Scientist: The target is UPF0502 protein ASA_1460 from Aeromonas salmonicida: MELVLGPLEARVIGALIEKEICTPDQYPLSLNALVNACNQKSNREPVLELSELDIRAVVDELIRKRLVVNTAGFNARVPRYQHRFCNTEFGTLKFSEQELGIVCELLLRGPQTPGELRSRTNRLCSFDDVTQVDAALAALIEQGPYVVKLPREPGKRESRYAHLFSGEVDLQALAEASPASSYASPAADRLSVLEEEVETLKLQLQALEARLAQLEG

The starting minibinder is: SIDLERLFLEQYDAVIEEERRNPGASQEELWRRYLARLRKYISLDDPAMVRKLRRFFDEFMRREQ

Predicted complex (target, then binder):
Amino acid sequence: MELVLGPLEARVIGALIEKEICTPDQYPLSLNALVNACNQKSNREPVLELSELDIRAVVDELIRKRLVVNTAGFNARVPRYQHRFCNTEFGTLKFSEQELGIVCELLLRGPQTPGELRSRTNRLCSFDDVTQVDAALAALIEQGPYVVKLPREPGKRESRYAHLFSGEVDLQALAEASPASSYASPAADRLSVLEEEVETLKLQLQALEARLAQLEG
Amino acid sequence: SIDLERLFLEQYDAVIEEERRNPGASQEELWRRYLARLRKYISLDDPAMVRKLRRFFDEFMRREQ
């Protein structure tokens, strides 16, 4: 994956994808509309208060990367911005409607469970049930991978998934930063938590073995 | 691998910049200049590719109006 988005670049791209789907009559976006879209109180994590200057700087970098275009013609009109991140005629990133909804939500909110993705993508696409979400996530993992399944956190019923457009997730740092195993759920859940921890450790071991093989080669 | 999206946007920008400096070309003339630039990088023998390029070019040209 040669594409690497900074955190604010991911916010801008996610907002442009969202507005193209949800409010096509108002897309492409003016700079002011893009600032408002990035700073929305709803459907954003974290909620931000970026200035117009902040967003202009991010957009200029995205234009340099050819991930955003200013659609104003040579007749000097007010700039309007659209993404060239995915589903363009000649780009390599091609997503179904369901896959695009998941990617959009992951760009706007970060890691989420399949249940959260189903409930939070209703404005973007349709899922009949969580099995379709699982299938779309599996497709995104197979295609790139563009998404990774994170270790299940103690006390959680589902694992979260993260996008890989900002680079690899540091699974070791995530595992070290997950102290939630100390919060009690019923004691019957301890076996389930331990099974997930064993599976997480297996994945970490496999990753470390791969890194060691690279260093010794 | 060649990033075709980037290539096609870069060559489009170059054609439009030339037109801004010396206006007067028809859309068909600009199209021929666009293809001439692209021939330096890719084969244009596949009619399906040329049709896709024409849709791309026409979409961006509508925004110049």

All structures and outcomes here are computed rather than measured, so real binding may differ.

What verdict would you give changing binder arginine 63 to glutamate?

Colleague: Neutral; predicted binding is flat, so the baseline stays. Arg63 touches target Thr71 and hydrogen-bonds to Gln82 and Arg77. In a shifted pose, Glu63 instead forms a salt bridge with Arg77, perhaps an even trade.

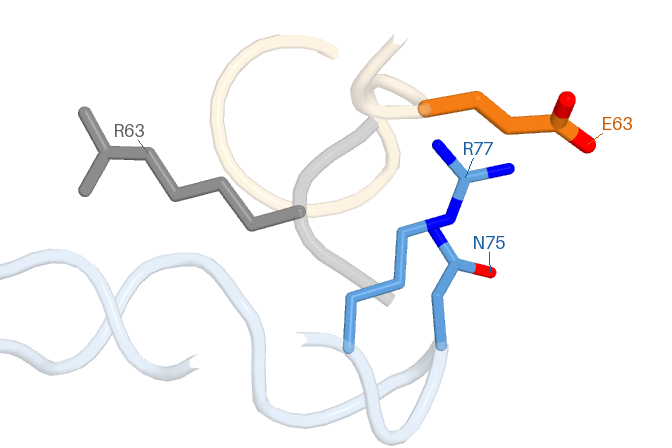
Arginine 63 to glutamate near target Asn75 and Arg77, with the old binder overlaid on the new pose, the old side chain gray, the new orange and target residues blue. Only one of the repeated predictions is pictured each time, with dashes for its possible hydrogen bonds; the text goes by what most predictions agree on, which may be fewer bonds.

Scientist: Does changing lysine 52 to phenylalanine and arginine 55 to asparagine improve binding?

Colleague: No, predicted binding is worse. In the binder's third helix, Lys52 lies against target Glu89 and Phe90, while Arg55 pairs with Glu89. The variant has no reliable pose, but removing two positive charges beside that glutamate plausibly hurts.

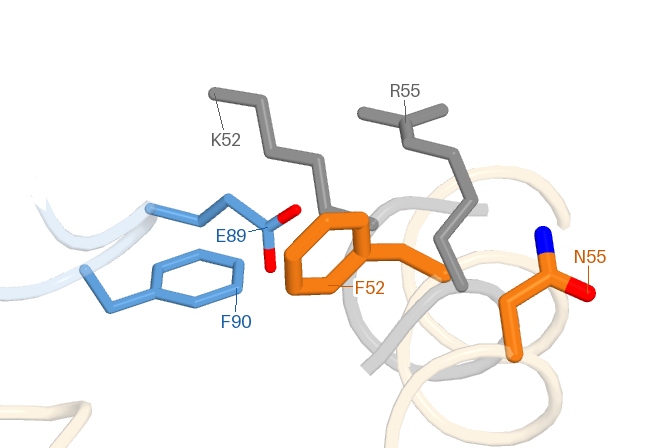
Lysine 52 to phenylalanine and arginine 55 to asparagine, with target Glu89 and Phe90.

Scientist: Does the leucine 9 to phenylalanine variant lose affinity?

Colleague: Yes, predicted affinity is lost. Leu9, in the binder's first helix, rests against target Arg66 and Val69. The larger ring may fit poorly among its present neighbours, though the placement is too uncertain to tell.

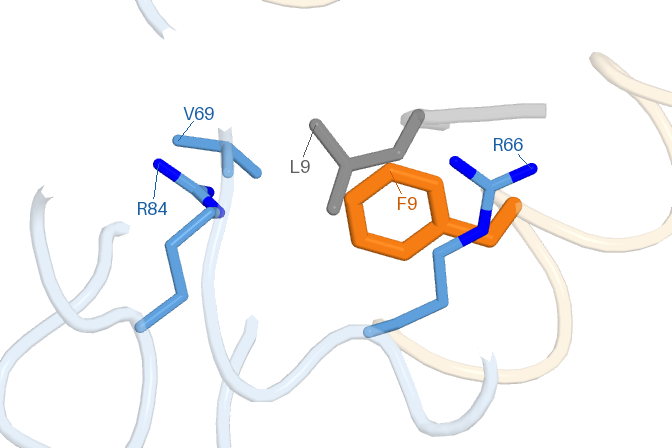
Leucine 9 to phenylalanine, with target Arg66, Val69 and Arg84.

Scientist: Would leucine 53 to isoleucine with arginine 63 to alanine strengthen the grip?

Colleague: No, modelled binding stays roughly where it was. Binder Leu53 packs against target Phe90, which Ile53 only grazes. Ala63 keeps target Thr71 but loses the hydrogen bonds. New contacts, including binder Leu4 against Phe90, may compensate.

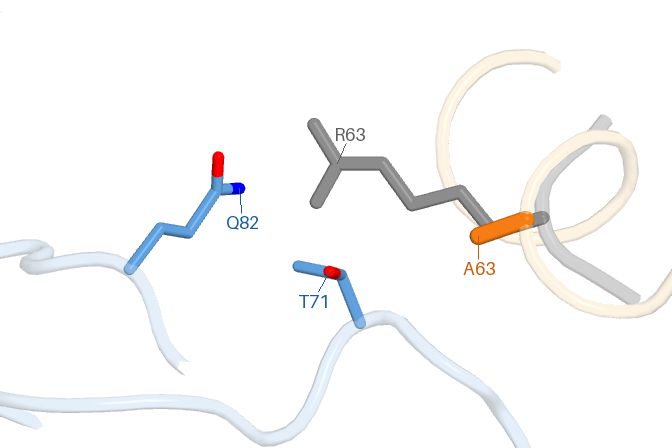
Arginine 63 to alanine, with target Thr71 and Gln82.

Scientist: Is binding diminished in the arginine 63 to histidine variant?

Colleague: No, it is predicted to be about the same. His63 also keeps target Thr71 without the hydrogen bonds. The pose shifts and binder Glu59 engages target Gln82 and Arg84, suggesting that the arginine's contacts are replaceable.

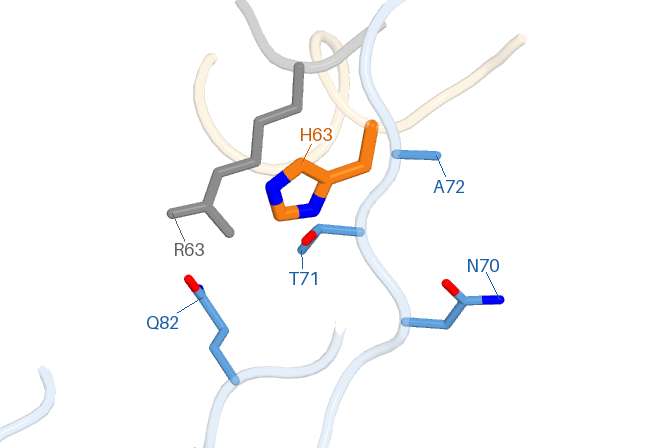
Arginine 63 to histidine, with target Asn70, Thr71, Ala72 and Gln82.

Scientist: How do arginine 6 to tyrosine and arginine 63 to proline affect the bound state?

Colleague: Its computed stability is essentially unaltered. Binder Tyr6 loses a hydrogen bond to the backbone of target Lys65, keeps Arg66 and adds Met1. Pro63 makes no lasting contact, but in the shifted pose binder Glu5 reaches target Gly91, possibly offsetting that.

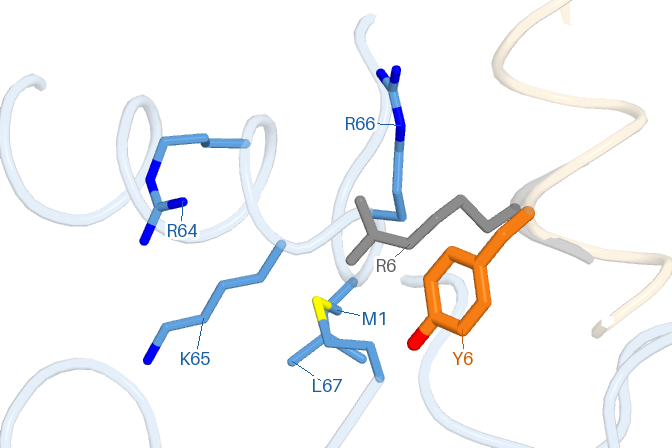
Arginine 6 to tyrosine, with target Met1, Lys65 and Arg66.

Scientist: What is your verdict on phenylalanine 8 to tyrosine with aspartate 13 to glutamate?

Colleague: Unfavourable; predicted binding goes down. Binder Phe8 meets target Phe90, and binder Asp13 pairs with target Arg66. An added hydroxyl could disturb nonpolar packing, or a longer acid could misalign the salt bridge. With paired replacements and no dependable pose, neither can be singled out.

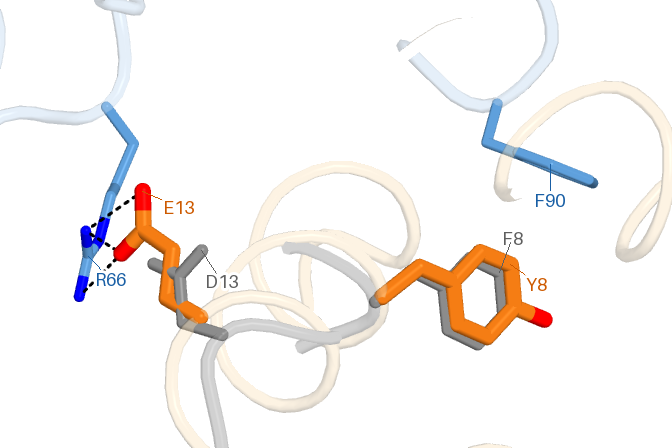
Phenylalanine 8 to tyrosine and aspartate 13 to glutamate, with target Arg66 and Phe90.

Scientist: Does phenylalanine 8 to tryptophan with isoleucine 16 to tyrosine improve binding?

Colleague: No, the prediction is roughly neutral, and the starting design remains the baseline. Trp8 still meets target Phe90. Tyr16 keeps target Phe74 and adds a hydrogen bond to the Gly73 backbone. However, the pose shifts and binder Met49 leaves Phe90, so gains and losses may cancel.

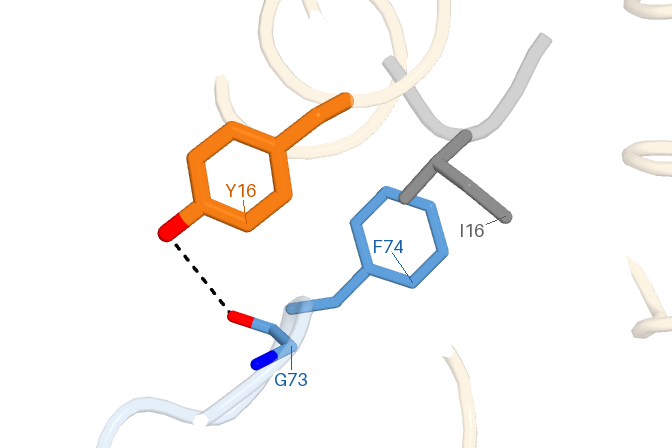
Isoleucine 16 to tyrosine, with target Gly73 and Phe74.

Scientist: Does changing lysine 52 to arginine and arginine 63 to glutamate cost affinity?

Colleague: No, predicted affinity rises, and both replacements enter the baseline. Arg52 retains the packing against target Glu89 and Phe90, adding a salt bridge to Glu89 and a hydrogen bond to its backbone. In the shifted pose, Glu63 merely brushes target Asn75, while binder Glu59 engages target Gln82 and Arg84. Since Glu63 alone is neutral, the gain probably depends on Arg52, whose broad charged group can bond in several directions.

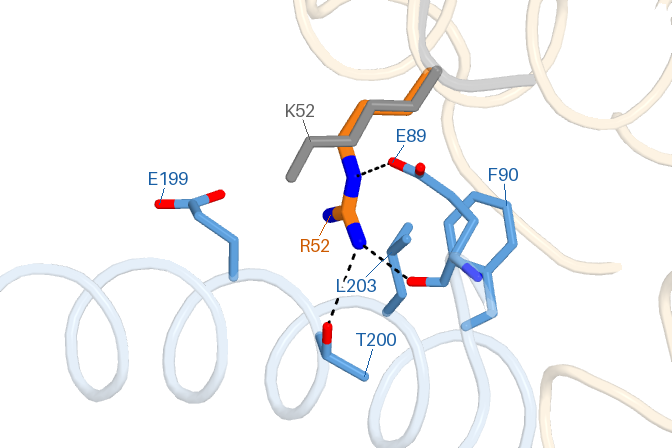
Lysine 52 to arginine, with target residues including Glu89 and Phe90.

Scientist: Would arginine 6 to lysine with leucine 9 to phenylalanine tighten the grip?

Colleague: No, it slightly weakens the predicted grip. Lys6 touches target Met1 instead of Lys65 and Arg66, while Phe9 keeps Arg66 and trades Val69 for Arg84. The binder shifts, losing Arg52's hydrogen bond to the target backbone and Leu53's contact with target Phe90, which may outweigh its gains.

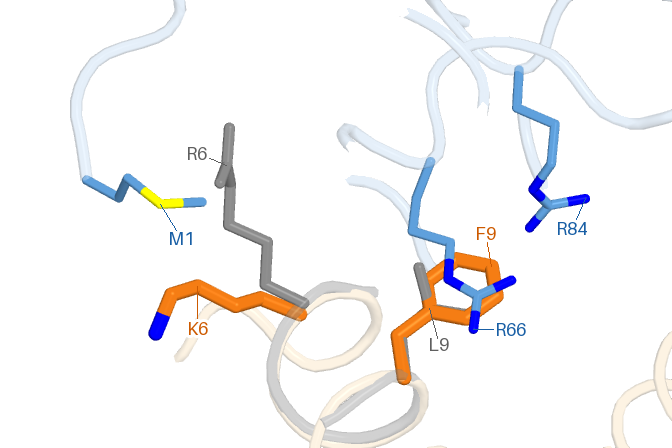
Arginine 6 to lysine and leucine 9 to phenylalanine, with target Met1, Arg66 and Arg84.

Scientist: Is binding diminished by serine 43 to glutamine with leucine 53 to phenylalanine?

Colleague: Yes, computed binding is diminished. Ser43 sits in a binder loop without steady target contact, whereas Leu53 adjoins target Phe90. A ring might crowd that spot, but the pose is unresolved and the loop replacement could also matter.

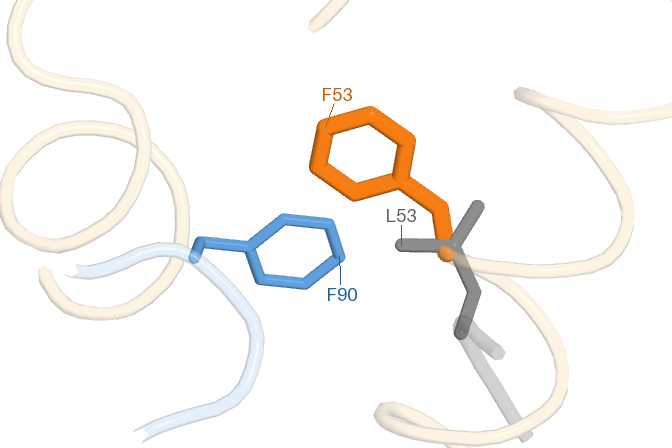
Leucine 53 to phenylalanine, with target Phe90.

Scientist: How would you characterise the impact of isoleucine 2 to serine with methionine 49 to serine?

Colleague: The modelled bound state is greatly destabilised, with no trustworthy pose. Binder Met49 covers target Phe90, and a small polar serine probably cannot do the same. Ile2, in a binder loop, has no regular target partner, though its loss may contribute.

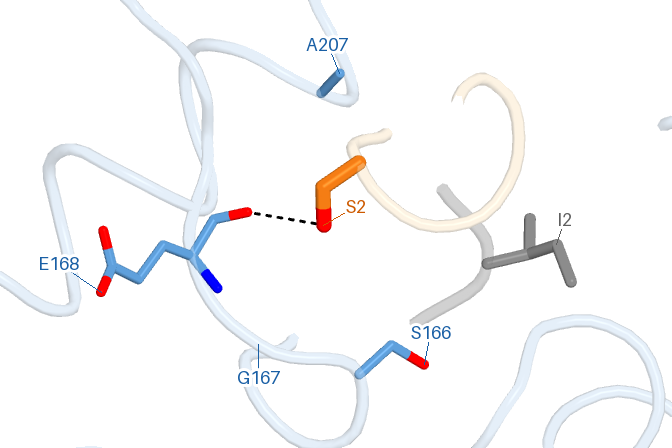
Isoleucine 2 to serine, with target Ser166, Gly167, Glu168 and Ala207.

Scientist: What verdict would you give serine 43 to asparagine with phenylalanine 56 to tyrosine?

Colleague: Unfavourable; expected binding goes down. Binder Phe56 also lies against target Phe90, and burying a hydroxyl without a partner could be costly. That remains an inference, because the loop changes too and the variant cannot be placed reliably.

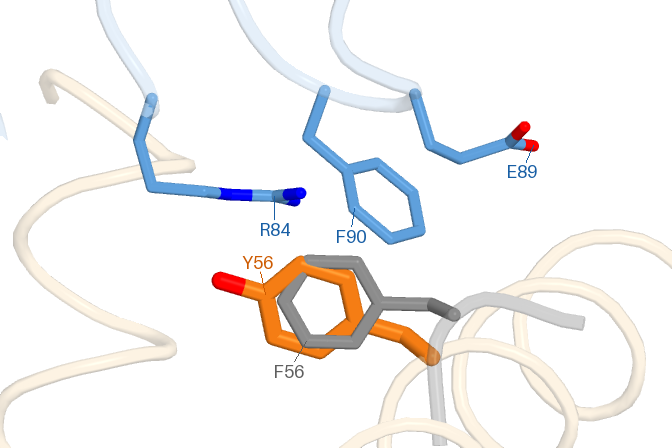
Phenylalanine 56 to tyrosine, with target Arg84, Glu89 and Phe90.

Scientist: Does glutamine 27 to phenylalanine improve binding?

Colleague: No, it is predicted to be roughly neutral, so the baseline holds. Gln27, in the binder's second helix, touches target Phe74, but Phe27 finds no steady partner. Binder Ile16 reaches Phe74 as the pose shifts, perhaps filling in.

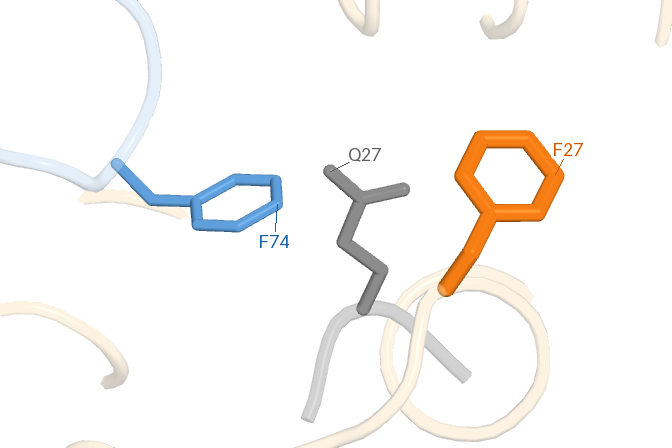
Glutamine 27 to phenylalanine, with target Phe74.

Scientist: Does the variant with leucine 9 to phenylalanine and tyrosine 12 to phenylalanine lose affinity?

Colleague: No, it gains predicted affinity and becomes the baseline. Phe9 keeps target Arg66 but loses Val69. Phe12 skims Arg66, whereas Tyr12 has no stable contact. The pose shifts, and binder Glu5 forms a backbone-to-backbone hydrogen bond with target Phe90.

That bond also appears in the slightly weaker Lys6 round, so it cannot explain the gain alone. Removing the hydroxyl one helical turn away may help accommodate Phe9, but no round isolates Phe12.

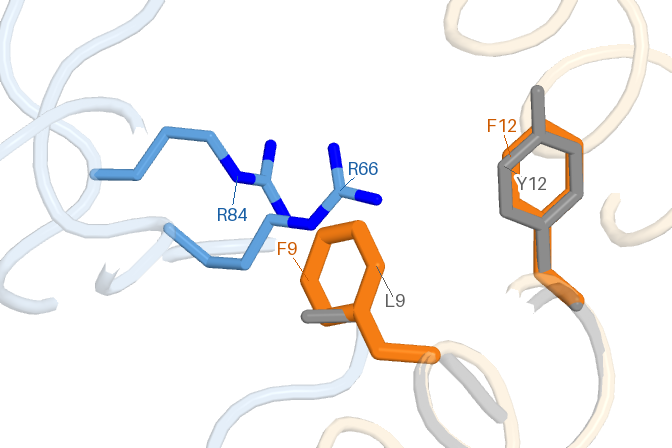
Leucine 9 to phenylalanine and tyrosine 12 to phenylalanine, with target Arg66 and Arg84.

Scientist: Would phenylalanine 12 to tryptophan with arginine 55 to lysine strengthen the grip?

Colleague: No, the predicted grip is far weaker, and no clear pose emerges. Tryptophan may be too bulky beside target Arg66, or lysine may poorly reproduce binder Arg55's salt bridge to target Glu89. Either or both could be responsible.

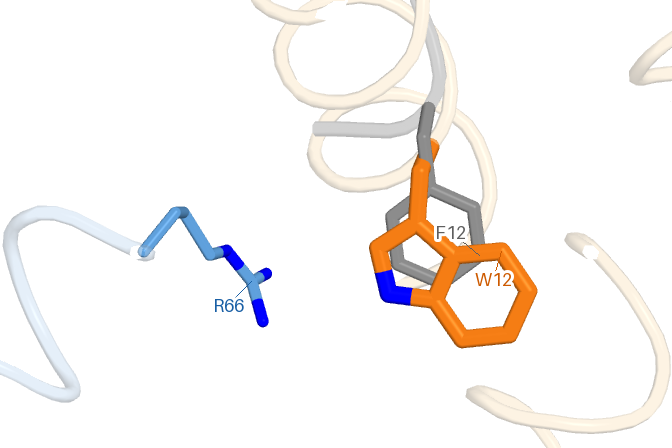
Phenylalanine 12 to tryptophan, with target Arg66.

Scientist: Is binding diminished in the phenylalanine 60 to leucine variant?

Colleague: No; predicted binding is enhanced, and Leu60 joins the baseline. Phe60, in the binder's third helix, leans on target Arg84, while leucine scarcely reaches Arg84 or Arg66. Arg84 now pairs with binder Glu59 and Glu63 and loses its salt bridge to Glu5. The smaller side chain may leave room for that arrangement.

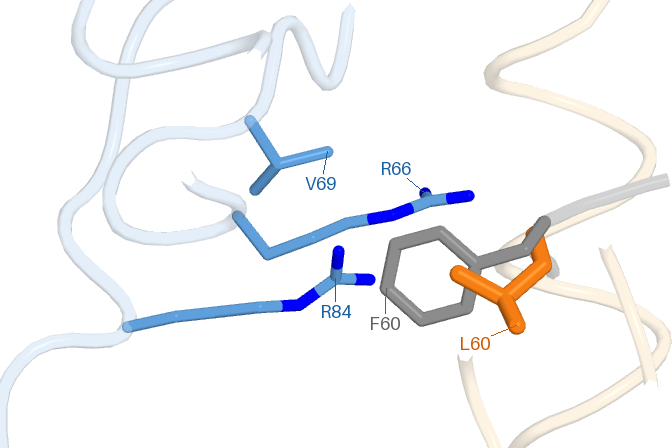
Phenylalanine 60 to leucine, with target Arg66, Val69 and Arg84.

Scientist: How do arginine 33 to methionine and leucine 53 to isoleucine affect the bound state?

Colleague: It is stabilised in the prediction, and both are kept. Position 33, in the binder's second helix, has no persistent target contact before or after. Leu53 rests against target Phe90 in this baseline, and Ile53 touches it only lightly. The contacts do not explain the gain, and neither replacement is tested alone.

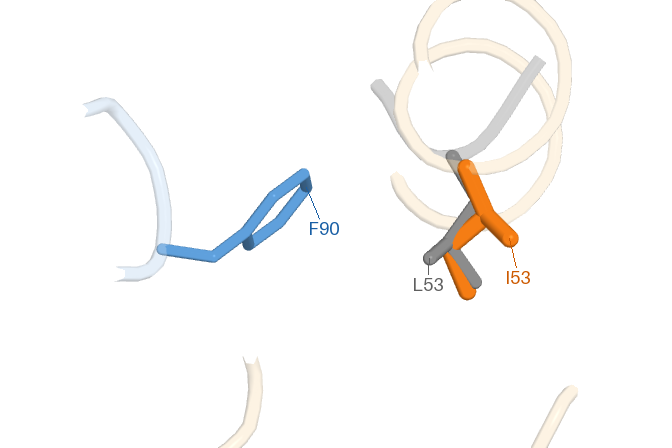
Leucine 53 to isoleucine, with target Phe90.

Scientist: Which design ranks highest overall?

Colleague: That one, with far better predicted binding than the start, although its modelled interface is only moderately confident. It carries Phe9, Phe12, Met33, Arg52, Ile53, Leu60 and Glu63: SIDLERLFFEQFDAVIEEERRNPGASQEELWRMYLARLRKYISLDDPAMVRRIRRFFDELMREEQ

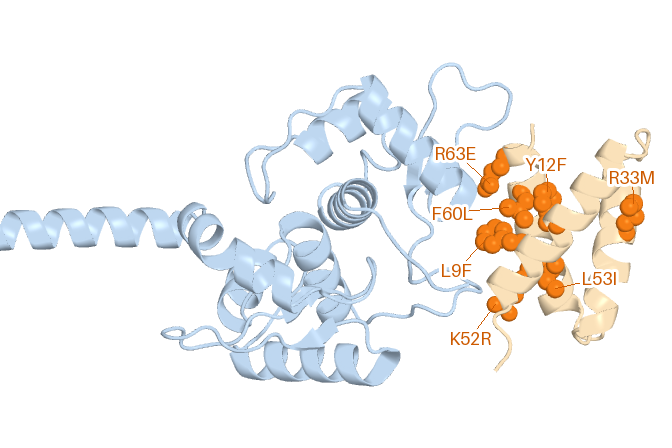
The whole final complex, with the target pale blue, the binder pale orange and side chains that differ from the start as orange spheres.

Scientist: What does this target want from a binder?

Colleague: The predictions favour a nonpolar cradle for target Phe90, built from binder Leu4, Phe8, Met49 and Phe56, with binder Glu5 hydrogen-bonding to target Thr88 and the Phe90 backbone. Beside it, they favour arginine at binder position 52 for target Glu89. Binder Arg55 seems worth keeping, though it is only ever replaced alongside another residue.

Target Arg66 and Arg84 suit acidic partners: binder Asp13 for the first, Glu59 for the second and Glu63 for both. Nearby, the predictions prefer leucine to phenylalanine at binder position 60, and Phe9 only together with Phe12.

They disfavour variants that strip positive charge from beside target Glu89, bring hydroxyls into the cradle, lengthen binder Asp13, or enlarge binder positions 12 or 53. Those cautions all come from paired replacements, so each is tentative.